Reshaping a minibinder against an HU family protein

The target was an HU family DNA-binding protein from Candidatus Acetothermia bacterium: MNKGEFIDRLSDSANLTKKEARQLLDSVLDLVSDSLQHGEEVKLVGFGKFGVRARRASSRINPQTKKPIQVAAKVVPLFKPGKELKSLVEKNLKVTAKGGVARK

The starting design was a 75-residue minibinder: SNPVEAMYEELIRRAPPNSRIGRRAKRLLKILRGLMKRREEERKKGGDEEKEKIAKKIIELLAFLAQLLKKLLNQ

Predicted structure:
Amino acid sequence: MNKGEFIDRLSDSANLTKKEARQLLDSVLDLVSDSLQHGEEVKLVGFGKFGVRARRASSRINPQTKKPIQVAAKVVPLFKPGKELKSLVEKNLKVTAKGGVARK
Amino acid sequence: SNPVEAMYEELIRRAPPNSRIGRRAKRLLKILRGLMKRREEERKKGGDEEKEKIAKKIIELLAFLAQLLKKLLNQ
């Protein structure tokens, strides 16, 4: 499901025009982004939280050249699912014999 | 008056002219007003419990977004 398809579903389920649904979604995404660029968390009770973390500098092997590369430290965004979201996924989905995901 | 509507009106009044925060607040206020109008029209038709439940959730989201905008404005 891409963004356009998601907007269509939001418009239908929320009794919003497509324009209103797009503007609402863009506002949510923009406000989360603005908060993270200031180093602030956005906690959505019942869902999870958006935040940032530090990633340390490291040395890694380039799989193509087989030579070391240096990876500088940086700040990265993250999403941490809440207990309710984790439980919903666990309750409705299973691990298959091949280690994939299927509906129960 | 609707308390979420009042939050957006205050944000628009406080925001600098032509600011990003002000434009966002105006767009969200327009959505809120449209939703409230359609919600009232649905009530006059006898109501729809599922539509009312969803409308309440979107108004709660709009209140939350107003709080984020207020926080950004105060920075």

The site lay mostly along the target's helices, from Ser13 to His38, and continued onto a strand bearing Val42 and Leu44. The target offered nonpolar side chains at Leu16, Leu24, Val28 and Leu31, and acidic ones at Glu20, Asp30, Asp34 and Glu40. The binder met this surface with its second and third helices. Below, residues belong to the binder unless I assign them to the target.

None of these binders was made or tested, so every structure and binding effect is a computed prediction.

Round 1 tried L69A, shortening a third-helix leucine that rested against the target's Leu31. I'd call it a winner for predicted binding, and it gave the new working design. Ala69 only grazed that leucine, while the second helix picked up contacts with the target's Gln23, Leu24 and Ser27, and Arg24 lost its salt bridge to target Asp30. Removing bulk may have let the helices settle more comfortably.

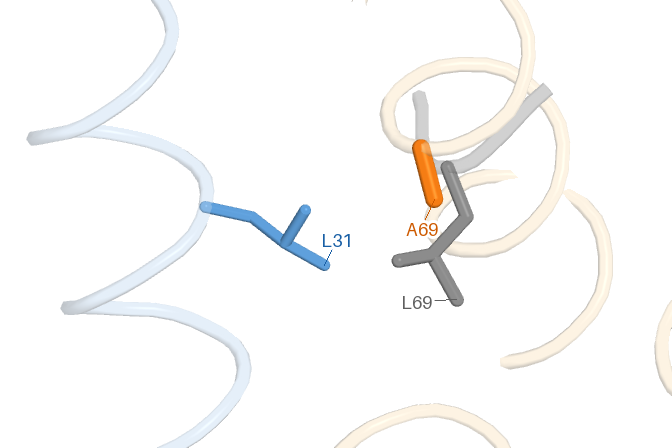
L69A beside target Leu31, with the old side chain in gray, the new one in orange and the target in blue. In every panel, a dashed line is a polar contact in that particular model; the discussion ignores those that don't recur across predictions.

Round 2 made K45R at a second-helix position with no lasting target contact. Modeling suggested that the binder kept about the same affinity, and the working design stood. Arginine found no steady partner either.

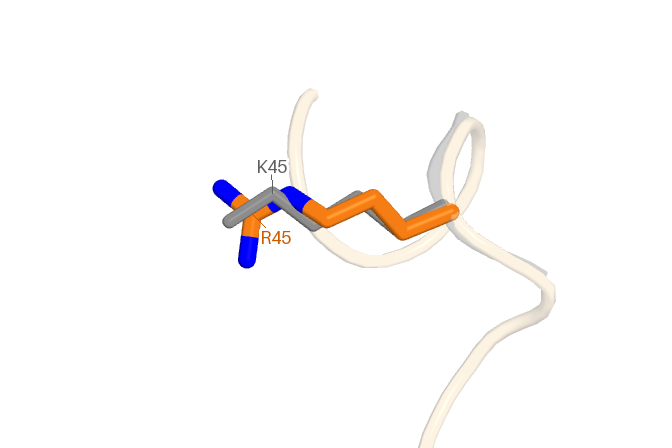
K45R, with no target residue near enough to draw.

Round 3 introduced I58E in the third helix, where isoleucine lay against the target's Ala14 and Leu16. Given this replacement, the model expected greatly diminished binding. Glu58 still reached target Leu16, but its packing with target Ala14 went, as did contacts made by Arg27 and Leu28. Putting a charge against a nonpolar patch was probably costly.

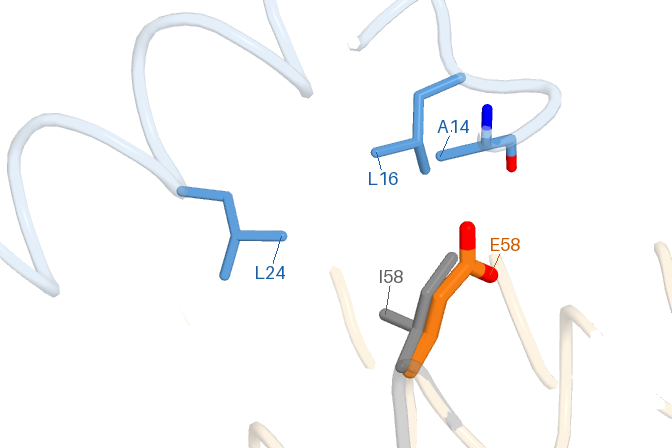
I58E with the target's Ala14, Leu16 and Leu24.

Round 4 combined R20N+L61I+A69I. Arg20, in the second helix, formed a salt bridge with target Asp34; in the third, Leu61 covered the target's Leu24 and Val28, and Ala69 brushed its Leu31. I'd call the set a predicted loser. The bridge vanished and Ile61 only skimmed target Val28, while Ile69 gained packing with target Leu31 and Leu68 lost it. Either the lost contacts or the restored bulk at 69 could have been responsible.

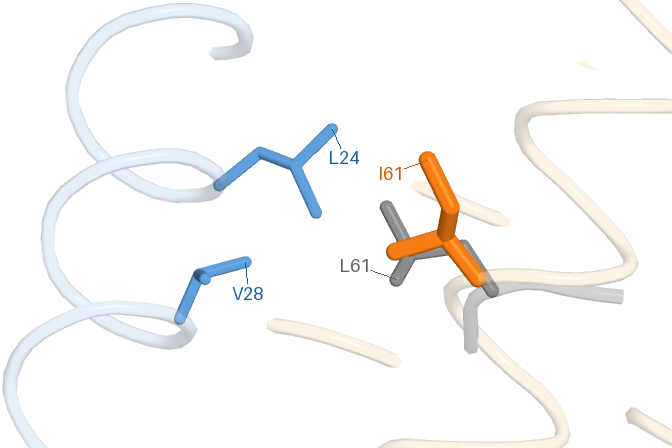
L61I with the target's Leu24 and Val28.

Round 5 tried R24L+R38E+I58L. On the second helix, Arg24 touched the target's Ser27 and Leu31 and paired with its Asp34, while Arg38 paired with its Glu20. Ile58 sat against target Ala14 and Leu16. Modeling suggested that the binder lost affinity. Both new leucines kept the packing, but the arginines' salt bridges were gone. I suspect the charge reversal at 38, near an acidic partner, though it was never tried alone.

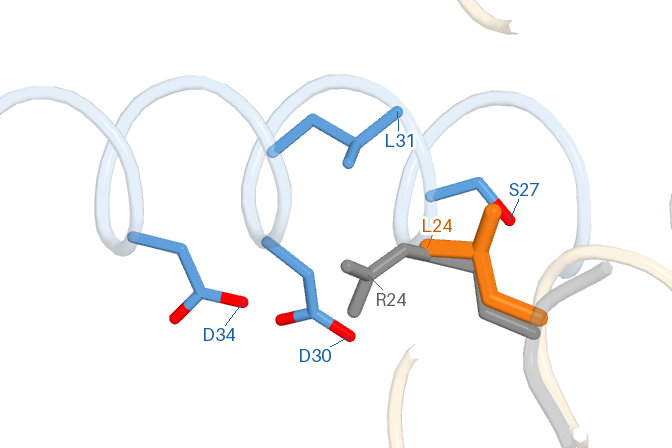
R24L with the target's Ser27, Asp30, Leu31 and Asp34.

Round 6 brought R24M+K51S+L65Y. Besides that same Arg24, it changed two third-helix residues: Lys51, which grazed target Asn15, and Leu65, which nestled against target Val28 and Leu31. The model expected much weaker binding. It could not place the binder reliably, leaving no new contacts to read. Tyrosine may have been too large for the leucine's space.

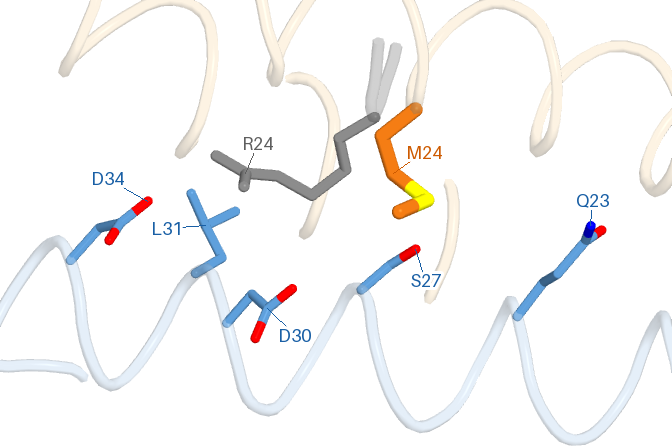
R24M with the target's Gln23, Ser27, Asp30, Leu31 and Asp34.

Round 7 paired L61F+L68I on the third helix, where Leu61 met the target's Leu24 and Val28, and Leu68 its Leu31. I'd call this neutral for predicted binding, and it was not kept. Both new side chains held those partners, which may explain the tolerance, although Phe64 slipped off target Val42 and Lys30 approached the similarly charged target Lys19.

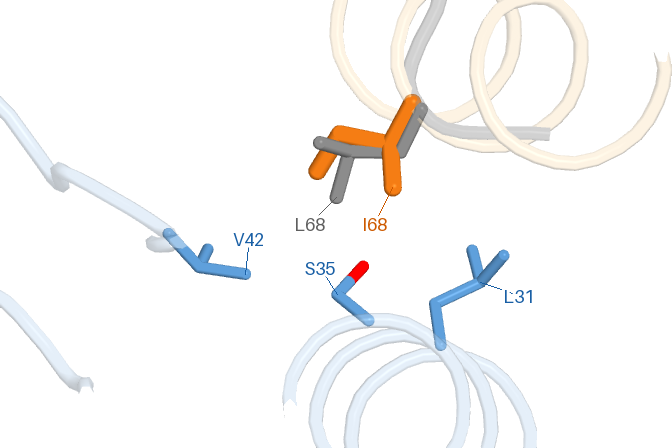
L68I with the target's Leu31, Ser35 and Val42.

Round 8 made R24I+K30N+I54A. Arg24 still engaged the target's Ser27, Leu31 and Asp34, Lys30 on the same helix had no steady partner, and Ile54 on the third touched target Ala14. Modeling suggested a gain in affinity, and all three joined L69A in the working design. Ile24 kept target Leu31 and Ala54 kept target Ala14, while Asn30 stayed unengaged. Arg20 now leaned on target Asp30, and Ile58 shifted from target Leu16 to target Leu24. The salt bridge from position 24 seemed dispensable, but no single replacement could take the credit.

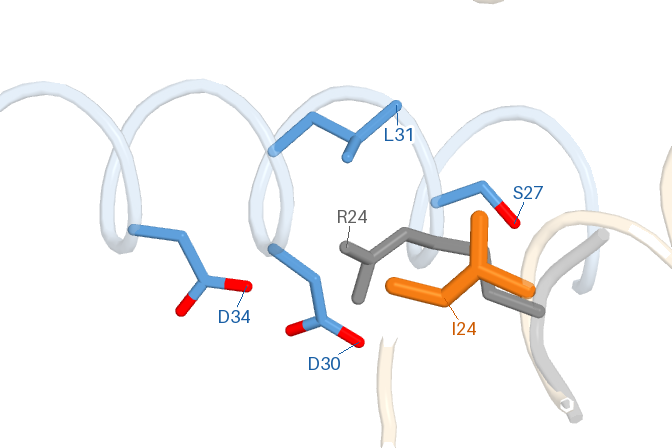
R24I with the target's Ser27, Asp30, Leu31 and Asp34.

Round 9 tried K57A, trimming a third-helix lysine with no regular target contact. The model expected essentially unaltered binding, so the lysine stayed. Alanine was no more engaged, suggesting that this side chain mattered little to the interface.

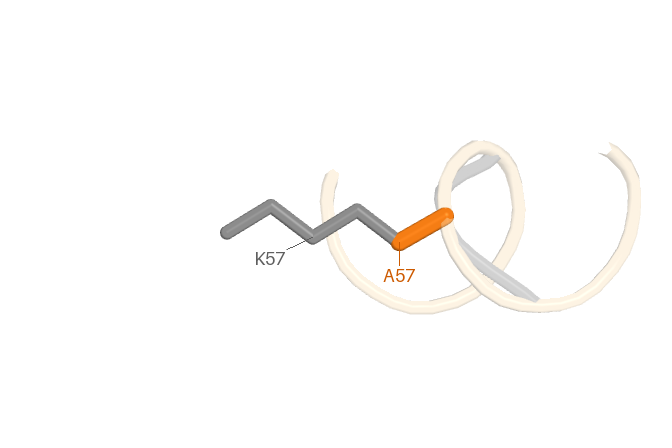
K57A, with no target residue within drawing range.

Round 10 combined I31S+R38W+L65Y. Ile31, on the second helix, lay across the target's Glu20, Gln23 and Leu24; Arg38 bridged to its Glu20, and Leu65 met its Val28 and Leu31. I'd call this a heavy loser in the prediction. No trustworthy bound arrangement emerged, as in the earlier round containing Tyr65, but giving up a nonpolar side chain and a salt bridge could also have done the damage.

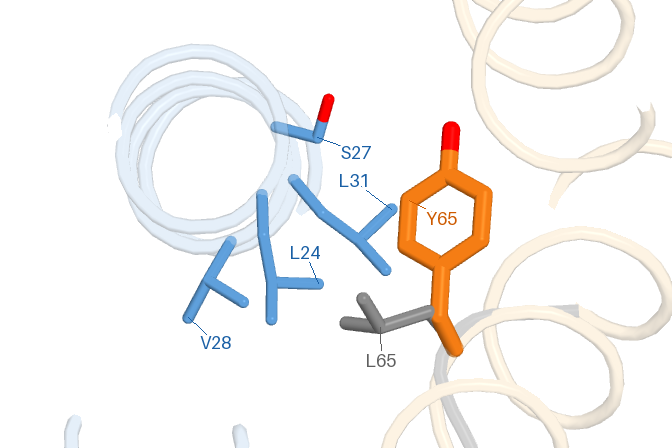
L65Y with the target's Leu24, Ser27, Val28 and Leu31.

Round 11 tried I31L+L68F, changing the same Ile31 along with Leu68, which now touched the target's Leu31 and Val42. Modeling suggested a large loss of affinity. The new leucine lost target Gln23. Phe68 kept its partners, but Phe64 came away from target Val42 and Gln75 from target His38. Despite new contacts from Arg27, altered branching at 31 or a bulky ring at 68 may have upset the fit.

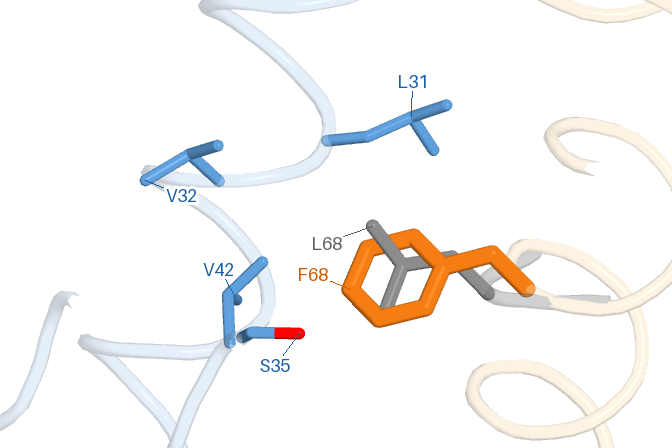
L68F with the target's Leu31, Val32, Ser35 and Val42.

Round 12 made K71R late in the third helix, where the lysine by now had no stable contact. Given this replacement, the model expected much the same binding, and the working design was unchanged. Arg71 did form a salt bridge with target Glu40, but such pairs may gain little when water competes for the charges.

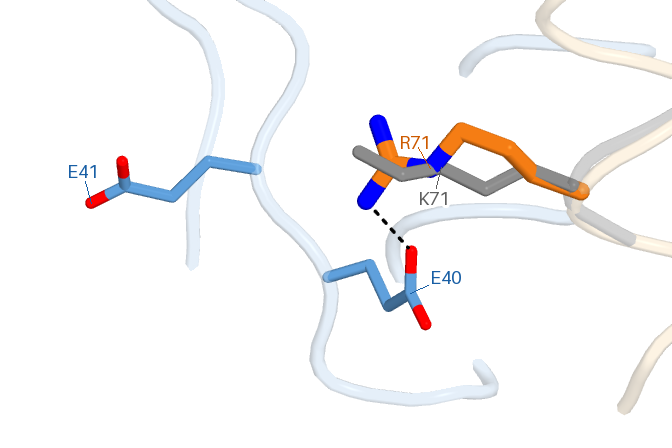
K71R with the target's Glu40 and Glu41.

Round 13 paired L28M+A54V. Leu28, on the second helix, rested on the target's Leu24 and Ser27, and Ala54 on its Ala14. I'd call the pair a loser for modeled binding. Both positions kept their partners, while Leu68 lost target Leu31 and Arg27 gained target Gln23. These contacts did not clearly explain the decline.

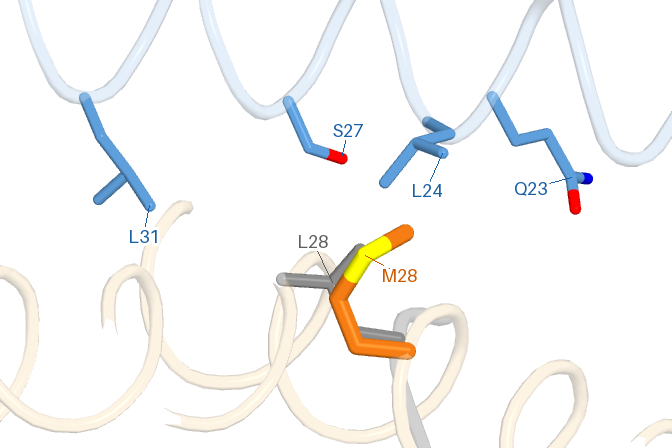
L28M with the target's Gln23, Leu24, Ser27 and Leu31.

Round 14 introduced L28Y+I58Y. Both old residues touched the target's Leu24, with Leu28 also reaching its Ser27 and Ile58 its Ala14. Modeling suggested that affinity fell sharply. The binder's placement became uncertain, perhaps because one or both rings were too big for these spaces.

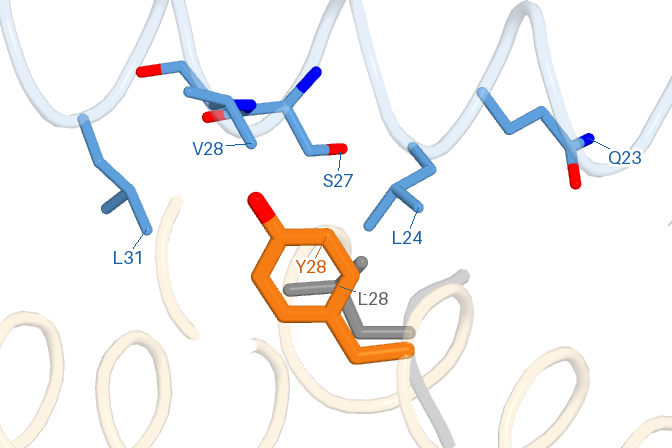
L28Y with the target's Gln23, Leu24, Ser27, Val28 and Leu31.

Round 15 tried L35V+I58V. Leu35, on the second helix, had no consistent contact, while Ile58 met target Ala14 and Leu24. The model expected improved binding, and both valines entered the working design. Val58 now sat against target Leu16, which Val35 also lightly touched. Smaller nonpolar side chains may have suited that target loop, though their contributions were not separated.

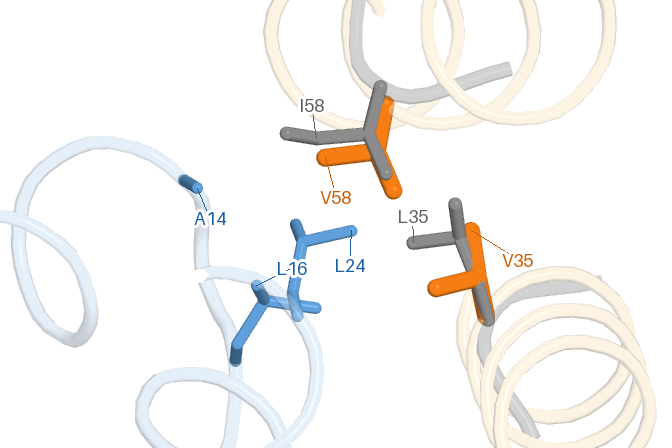
L35V+I58V with the target's Ala14, Leu16 and Leu24.

Round 16 made A54K, where alanine touched target Ala14. I'd call it neutral for predicted binding, and alanine was retained. Lys54 stretched along the target's Ser13, Ala14 and Asn15 and hydrogen-bonded to the backbone of its Asp12. The cost of immobilizing a flexible side chain may have offset those additions.

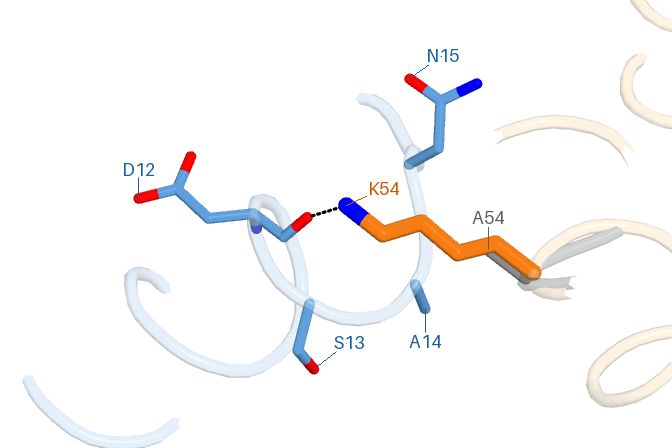
A54K with the target's Asp12, Ser13, Ala14 and Asn15.

Round 17 combined E10D+K51L. Glu10, in the first helix, lacked a steady partner, and Lys51 just reached target Asn15. Modeling suggested that affinity held roughly level, and neither replacement was adopted. Asp10 stayed out of the interface, and Leu51 made fuller contact with target Asn15, apparently to little effect.

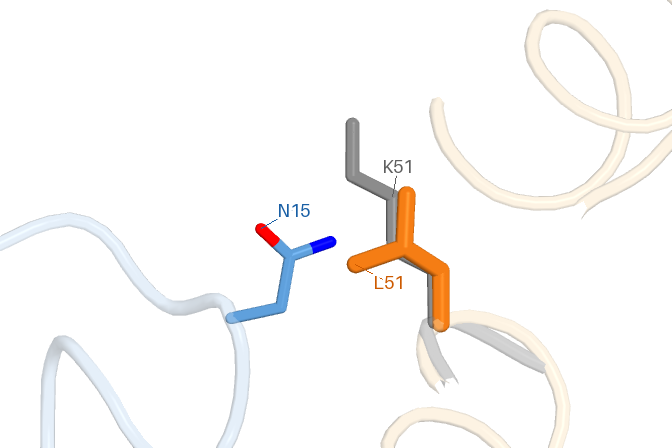
K51L with the target's Asn15.

Round 18 tried R27Q+L65V. Arg27, on the second helix, brushed target Gln23, while Leu65 lay against target Val28 and Leu31. Given this pair, the model expected diminished binding. Gln27 made only glancing contacts, Val65 scarcely reached the leucine's partners, and Arg20 lost its packing with target Asp30. Valine was plausibly too short here.

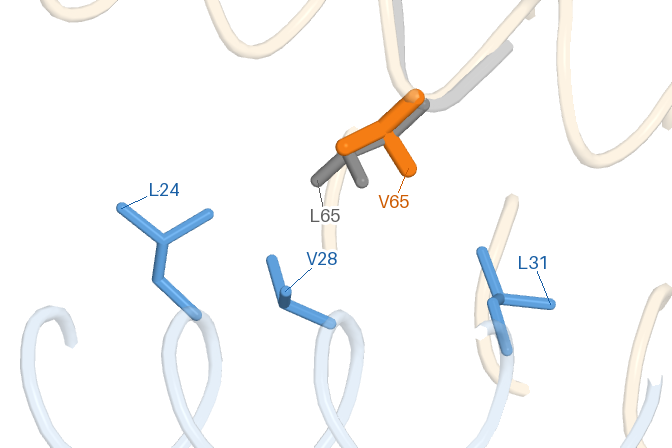
L65V with the target's Leu24, Val28 and Leu31.

The best design carried R24I+K30N+L35V+I54A+I58V+L69A. It was predicted to bind far better than the start, with a confidently modeled interface.

Its sequence was: SNPVEAMYEELIRRAPPNSRIGRIAKRLLNILRGVMKRREEERKKGGDEEKEKAAKKVIELLAFLAQLAKKLLNQ

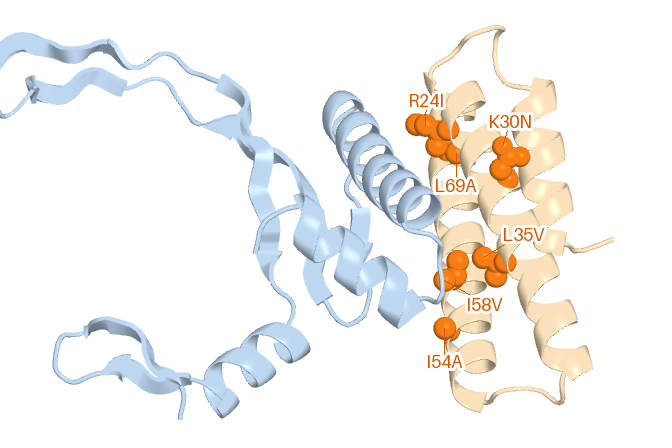
The final complex, with the target in pale blue, the binder in pale orange and side chains that differ from the start as orange spheres.

For this target, the predictions favored a nonpolar face with carefully sized side chains. On the second helix, that meant Ile24 against target Leu31, Leu28 against target Ser27, and Ile31 across target Glu20, Gln23 and Leu24. On the third, Leu61 and Leu65 covered the target's Leu24, Val28 and Leu31, Phe64 and Leu68 met its strand, and Leu72 rested on its Asp34. Alanine was preferred at 69, the only gain traced to a single replacement, while Ala54, Val35 and Val58 did well within combinations. Around this face, Arg20 paired with the target's Asp30 and Asp34, Arg38 paired with its Glu20, and Gln75 hydrogen-bonded to its Glu40.

The predictions argued most directly against an acidic residue at 58. With less certainty, since these came in groups, they disfavored tyrosine at 28, 58 or 65, phenylalanine at 68, valine at 65, and replacing Ile31 or Arg38. Extra contacts from positions 51, 54 and 71 brought no clear predicted benefit, so the fit of the nonpolar face appeared to matter more than additions around it.